# Fitting a minibinder to N-alpha-acetyltransferase 30

One tyrosine stood out at the binding site on N-alpha-acetyltransferase 30 from Trichomonascaceae: it projected from a target helix and met both the second and third helices of a 68-residue minibinder. All structures and binding outcomes here were computed, not measured.

Target sequence: MTVILTPYRSDLEEEQVAAISELVAKDLSEPYSVYVYLYFLKEWPGLSFVAMDGDKIIGTIVCSLRSHHERRLRGYIAMLTVHEDYRGHGYAKQLIKAAVENLAAKGADEVTLETEVTNFAALNLYQNMGFIRAKRYHRYYLNTSDAFRLILPLTKKSTIPLAFLEPSIETSFMDKLKNASIA

Starting binder: MSEEDRVSPESIEAAREFIEKHAPDMSPILQETLGLMLKEVEKSGSKKPFHPLLHFLSIFFENFEDIF

This is the structural model for those sequences.
Amino acid sequence: MTVILTPYRSDLEEEQVAAISELVAKDLSEPYSVYVYLYFLKEWPGLSFVAMDGDKIIGTIVCSLRSHHERRLRGYIAMLTVHEDYRGHGYAKQLIKAAVENLAAKGADEVTLETEVTNFAALNLYQNMGFIRAKRYHRYYLNTSDAFRLILPLTKKSTIPLAFLEPSIETSFMDKLKNASIA
Amino acid sequence: MSEEDRVSPESIEAAREFIEKHAPDMSPILQETLGLMLKEVEKSGSKKPFHPLLHFLSIFFENFEDIF
Repeated sequence: MTVILTPYRSDLEEEQVAAISELVAKDLSEPYSVYVYLYFLKEWPGLSFVAMDGDKIIGTIVCSLRSHHERRLRGYIAMLTVHEDYRGHGYAKQLIKAAVENLAAKGADEVTLETEVTNFAALNLYQNMGFIRAKRYHRYYLNTSDAFRLILPLTKKSTIPLAFLEPSIETSFMDKLKNASIA
Repeated sequence: MSEEDRVSPESIEAAREFIEKHAPDMSPILQETLGLMLKEVEKSGSKKPFHPLLHFLSIFFENFEDIF
């Protein structure tokens, strides 16, 4: 068994996308629409990775990189899955590491994701890799479970509140009140 | 489909209006993706495709969760 991590190739035929779709649909108790990860793969070519055993895709991590409030770049892990028969071998950690290193190289200030508050395996995995709990969402999932948003700070900008990242010497008192409710 | 699995027409309309309002700020790929997901929700009236649509919107719009 020789598993290789490789970047998802955005120029590949529909076949690799279909294989990723099958893997994700099989693994998730609440599968996303195929449109969601097709969107990520098309919009951010080169941010996602697959784990391969020969020609078989046995794991994937799907990511995006967006400006956050025009002040910093936020990486996002939309999806991470490893085939049931391949779990317990550290492939999820390897996929996360590859994705995070790539996002960092592309200028991400932080990486975020959501997971169920009761998913102790995922929480332990991410927290051992340096992710911290940033926010809790009430009844986030269809099964009414809460989610944690986890964040991995990569740069100094990630740790500074938004109001302090942009000078606002022209900002009026009323504009500051409006912006504080947003921040 | 049980009553617990249904989405009110008002909730679907609110999501549609939100998407239409923010369409000028979206890439063509994002607009197409949301359009396909919204059509699936409108066809079924079900929470099953609706919840992923709301979650997907929350990725791109700060404070979207506070609306719903």

That tyrosine, Tyr39, lay against binder Ile29, Leu30 and Thr33 in helix 2 and Phe56 and Phe60 in helix 3. Helix 3 also reached the target loops carrying Tyr32 and Tyr140. In each round, a script made substitutions in the best design so far, called the template.

## Round 1: I59L

Binder Ile59, in helix 3, rested against target Phe40 and Tyr76 and made a backbone hydrogen bond to Arg66. As a result of I59L, predicted affinity increased, and the variant became the template. Leucine kept the same partners, but the pose shifted and binder Glu65 gained a backbone hydrogen bond to target Lys135. Moving the side chain's branch point outward may have let the helix settle better.

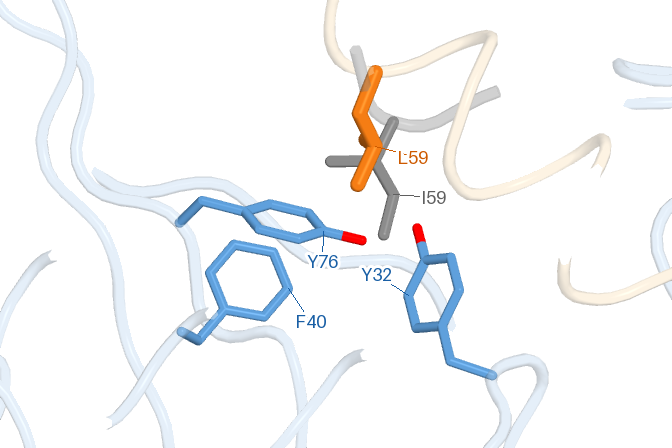
I59L beside target Tyr32, Phe40 and Tyr76, with the old side chain gray, the new one orange and target residues blue. Dashes in these pictures mark polar contacts in a single prediction; the text goes by what most predictions agree on, which may be fewer bonds.

## Round 2: E65F

Binder Glu65, in the loop after helix 3, held that backbone bond to target Lys135. Modelled binding under E65F was preserved, and the template stayed. The pose moved and the phenylalanine found no lasting partner, suggesting that the lost bond had mattered little.

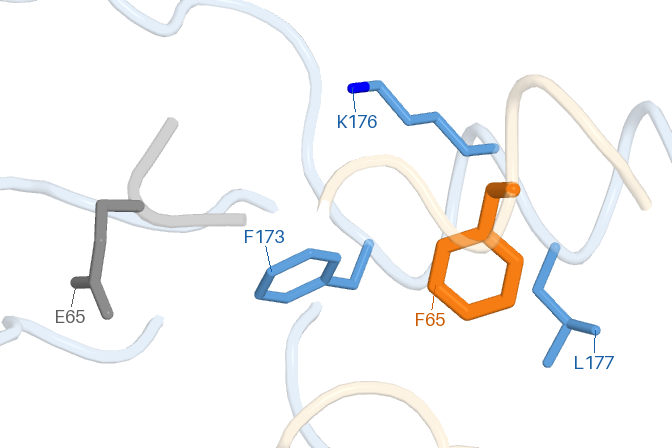
E65F near target Phe173, Lys176 and Leu177, with the old binder laid onto the new pose.

## Round 3: P52F

Binder Pro52, in helix 3, sat against target Tyr32. P52F was expected to weaken binding greatly and was dropped. The variant could not be placed reliably, so its contacts were unknown. Possibly the space that suited a compact proline could not take a phenyl ring.

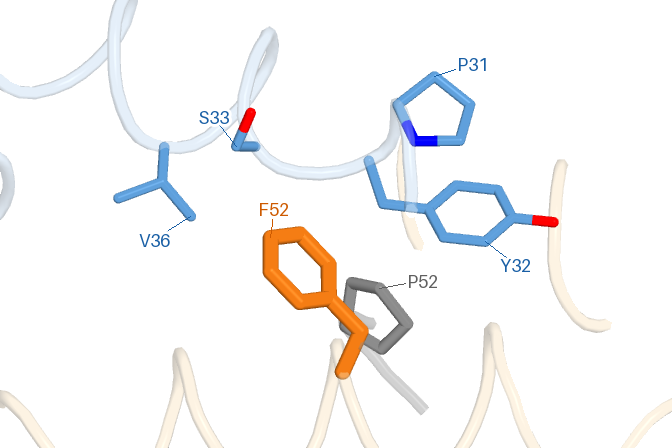
P52F with target Pro31, Tyr32, Ser33 and Val36.

## Round 4: H51F/H55R/E65F

In helix 3, binder His51 touched target Tyr141 and Leu142, His55 touched Tyr32 and Tyr140, and both hydrogen-bonded to the Tyr140 backbone. Binder Glu65 still bonded to target Lys135. As a result of H51F/H55R/E65F, computed affinity increased, and all three were carried forward.

In a shifted pose, Phe51 met target Leu142 and Met174. Arg55 formed a salt bridge with target Glu30, bonded to its backbone, and lay along Tyr32, Tyr140 and Phe173. Phe65 reached target Phe173, Lys176 and Leu177. Binder Leu54 also gained Phe173, while Leu59 left target Phe40. Charge pairing and added hydrophobic burial plausibly helped, but no single substitution could be credited, and E65F alone had been neutral.

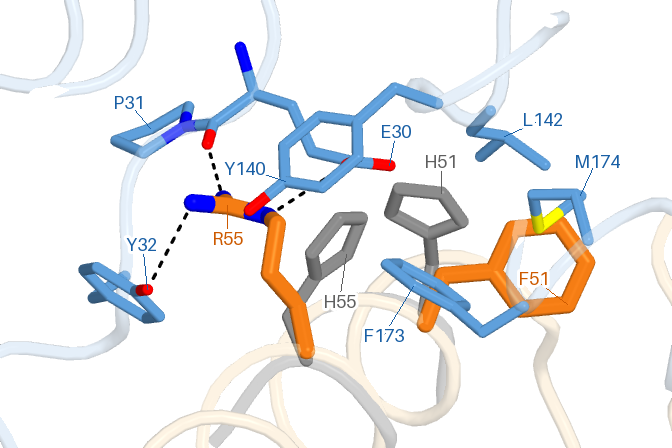
H55R and H51F among target Glu30, Tyr32, Tyr140, Leu142, Phe173 and Met174.

## Round 5: M37T/P49R

Binder Met37, in helix 2, leaned on target Tyr35 and Val36, whereas Pro49, in helix 3, had no regular partner. Predicted binding under M37T/P49R was improved, giving a new template.

Thr37 only grazed target Ser33, Tyr35 and Val36, and Arg49 made no lasting contact. Elsewhere, binder Thr33 gained target Val36, Glu40 hydrogen-bonded to target Ser33, and Pro52 reached target Pro31. Binder Ser27 lost its bond to target Glu43, and Phe65 lost target Leu177. The shorter threonine may have let its neighbours approach, although the two substitutions were never separated.

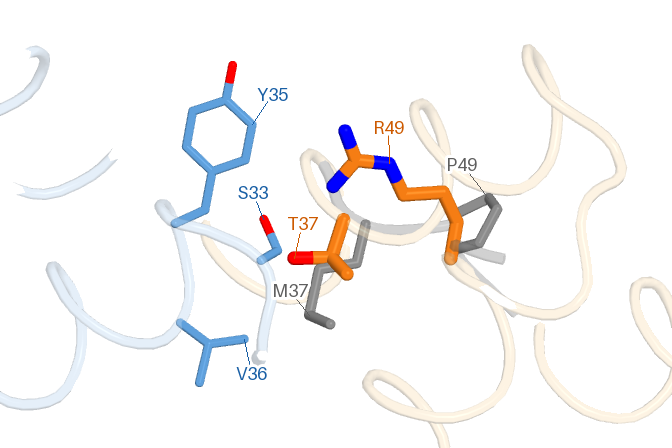
M37T and P49R, with target Ser33, Tyr35 and Val36.

## Round 6: F51M/F56I

Binder Phe51 now lay against target Leu142, Met174 and Leu177, and Phe56 nestled among Tyr32, Val36, Tyr39 and Phe40. F51M/F56I was expected to weaken binding sharply and was discarded. Met51 only brushed target Tyr140 and Leu142, and Ile56 missed Tyr39. Binder Arg55 switched its hydrogen bond from the backbone of target Glu30 to that of Tyr140. Either ring, or both, probably filled space that the replacements could not.

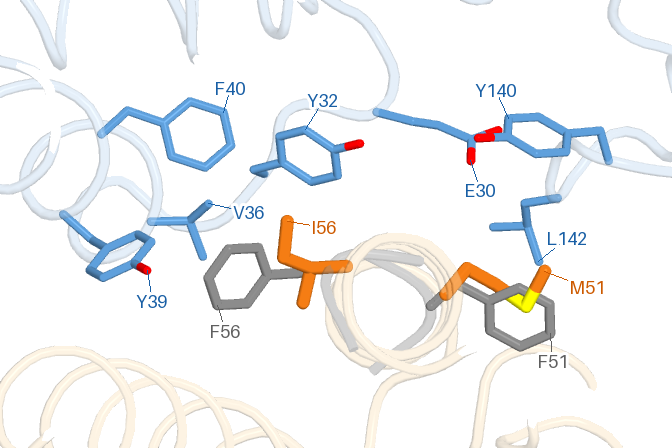
F51M and F56I with target Tyr32, Val36, Tyr39, Phe40, Tyr140 and Leu142.

## Round 7: K48R

Binder Lys48, early in helix 3, made glancing contact with target Leu142. After K48R, predicted affinity held, and the template was unchanged. Arginine hydrogen-bonded to the backbone of target Ser29, perhaps gaining no more than it gave up in bonds to water.

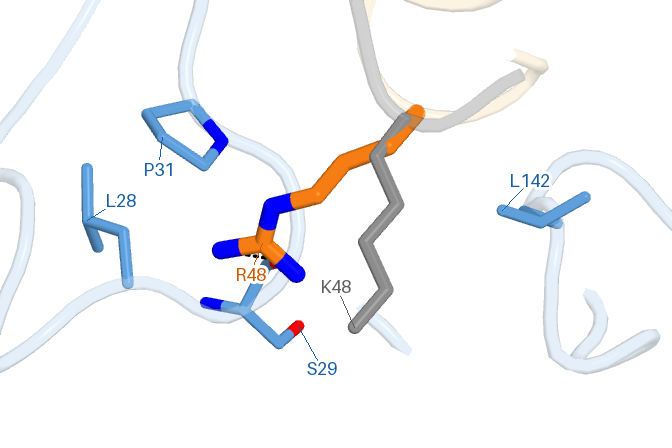
K48R near target Leu28, Ser29, Pro31 and Leu142.

## Round 8: I29S/K48R

Binder Ile29, in helix 2, touched target Tyr39 and Lys42, while Lys48 skimmed Leu142. Computed binding under I29S/K48R was preserved, and neither was adopted. Ser29 kept target Tyr39 and hydrogen-bonded to Glu43, and Arg48 again reached the backbone of the target's own Ser29. A polar contact may have offset the lost packing.

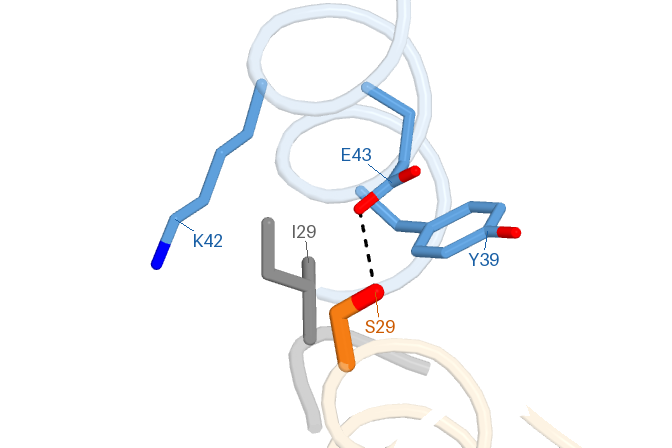
I29S beside target Tyr39, Lys42 and Glu43.

## Round 9: I29F/E40D/F56H

Binder Ile29 contacted target Tyr39 and Lys42. Glu40, also in helix 2, bonded to target Ser33 and touched Tyr35, and Phe56 occupied the aromatic cluster around Val36. I29F/E40D/F56H was expected to weaken binding severely and was set aside.

No trustworthy pose emerged to explain why. Extra bulk at position 29, a shorter reach at 40 or a polar ring at 56 could each have contributed.

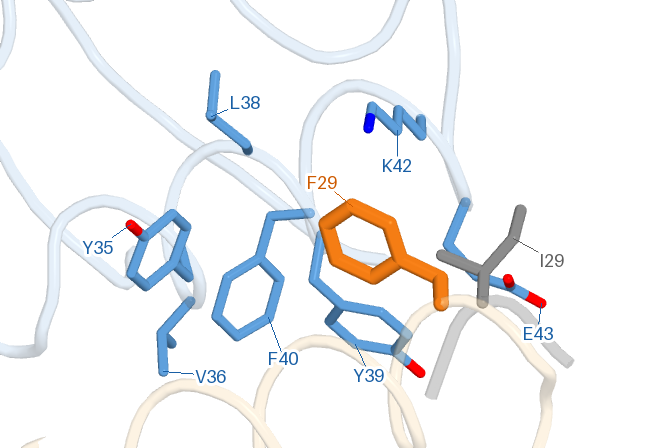
I29F near target Tyr39, Lys42 and Glu43, with the variant laid onto the earlier design's pose.

## Round 10: L54F/L59Y

In helix 3, binder Leu54 touched target Phe173, while Leu59 touched Tyr76 and kept its backbone bond to Arg66. As a result of L54F/L59Y, modelled affinity decreased steeply, so both leucines stayed.

The pose shifted and Phe54 met target Leu142. Tyr59 contacted target Phe40, Arg66 and Tyr76, hydrogen-bonding to Ser64 and Arg66. Binder Arg55 gained target Tyr76 and Glu114 but lost Tyr141 and the Glu30 backbone, and Pro52 lost target Pro31. The larger rings may have pushed helix 3 out of a better seat despite the new bonds.

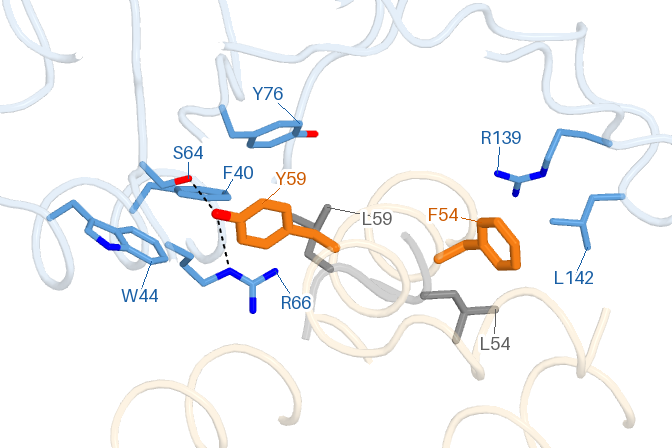
L59Y and L54F with target Phe40, Ser64, Arg66, Tyr76 and Leu142.

## Round 11: E4K

Binder Glu4, in the N-terminal loop, had no persistent contact with the target. Predicted binding under E4K was preserved, and the template stood. Lysine found no partner either, which probably explains why reversing the charge mattered so little.

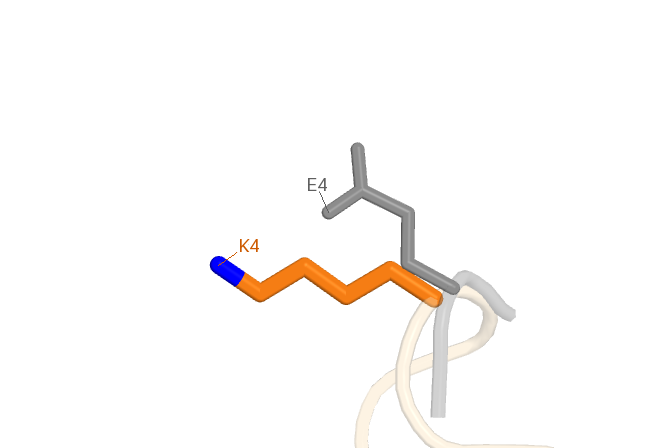
E4K, with no target residue close enough to draw.

## Round 12: H22N

Binder His22, in helix 1, lay off the interface. H22N was expected to leave binding as it was and was not kept. Asparagine likewise stayed clear of the target, so this position seemed to play little part in recognition.

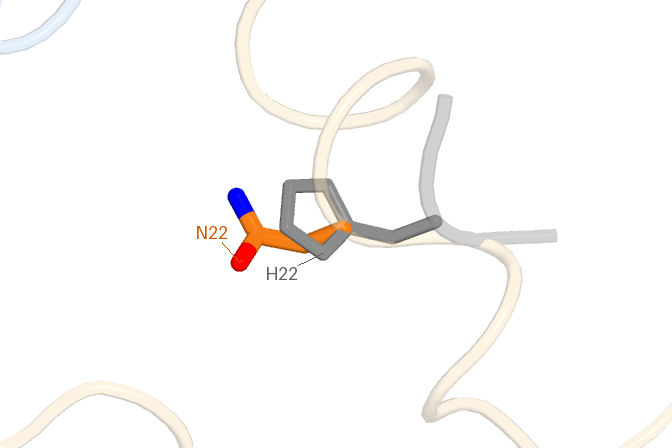
H22N, with no target residue within drawing range.

## Round 13: I29S

Binder Ile29, against target Tyr39 and Lys42, was now substituted alone. With I29S, computed affinity held, and the template kept isoleucine. Serine again touched target Tyr39 and bonded to Glu43, supporting the idea of an even trade between packing and hydrogen bonding.

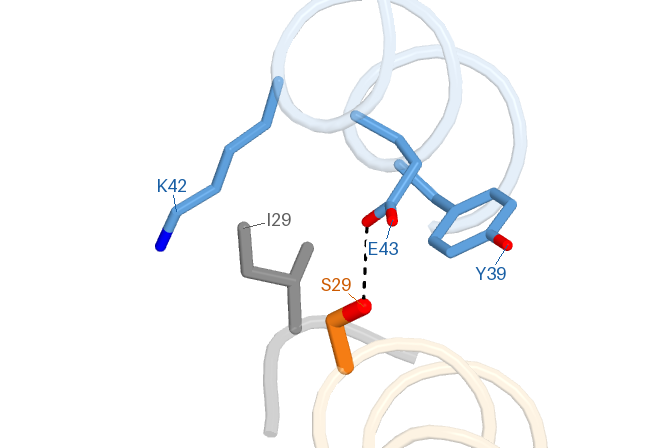
I29S with target Tyr39, Lys42 and Glu43.

## Round 14: S8E/E10W/F56L

Binder Ser8, in a loop, grazed target Ile182, and Glu10, in helix 1, had no stable partner. Phe56 contacted target Tyr32, Val36, Tyr39 and Phe40. Modelled binding under S8E/E10W/F56L was greatly impaired, and the variant was dropped.

Neither Glu8 nor Trp10 engaged the target. Leu56 kept only Tyr32 and Val36, while binder Phe60 picked up target Phe40 and Trp44. Losing the ring at position 56 was the likeliest cause, though it was not isolated.

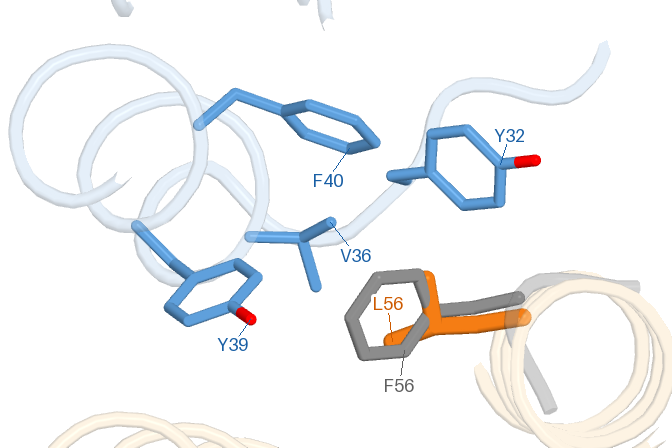
F56L among target Tyr32, Val36, Tyr39 and Phe40.

## Round 15: F51M/F60H

Binder Phe51 rested on target Leu142, Met174 and Leu177, and Phe60 on Tyr39 and Arg66. F51M/F60H was expected to weaken binding and was not adopted. Met51 only skimmed target Glu30 and Tyr140. His60 kept Tyr39 and hydrogen-bonded to Arg66, but binder Leu59 lost its backbone bond to that arginine. As in round 6, methionine left the hydrophobic patch, a plausible cost, although His60 may have shared the blame.

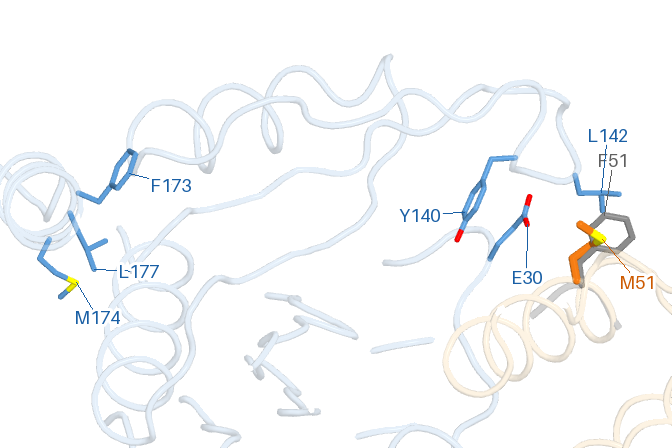
F51M near target Glu30, Tyr140, Leu142, Met174 and Leu177.

## The resulting design: M37T/P49R/H51F/H55R/I59L/E65F

The round 5 template was the best overall. It was predicted to bind far better than the starting design, with a confidently modelled interface.

Final binder: MSEEDRVSPESIEAAREFIEKHAPDMSPILQETLGLTLKEVEKSGSKKRFFPLLRFLSLFFENFFDIF

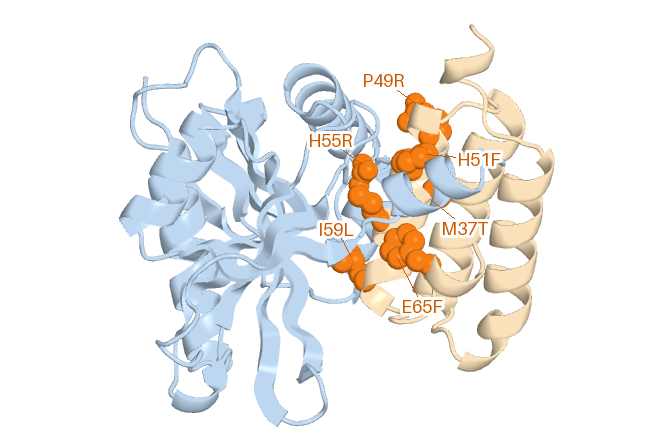
The whole final complex, with the target pale blue, the binder pale orange and side chains that differ from the start as orange spheres.

## What this target wants from a binder

The predictions favored an interface carried by binder helix 3. Phe56 filled the cluster of target Tyr32, Val36, Tyr39 and Phe40, Phe51 covered Leu142, Met174 and Leu177, and Phe60 lay on Tyr39 and Arg66. Every variant that replaced one of these rings fared worse, though always alongside other substitutions. The favored design also had arginine at 55 to pair with target Glu30, compact proline at 52, and leucine rather than isoleucine at 59. Binder Leu54 and Phe65 covered target Phe173.

On helix 2, the favored arrangement placed a small threonine at 37 and a glutamate at 40 within reach of target Ser33. Position 29 accepted isoleucine or serine, and elsewhere the substitutions tried at 4, 22 and 48 made little difference.

The predictions argued against phenylalanine at 52, against enlarging 54 and 59 together, and against giving up the core aromatic rings. Extra hydrogen bonds did not reliably improve predicted binding, whereas keeping helix 3 closely seated appeared to matter more.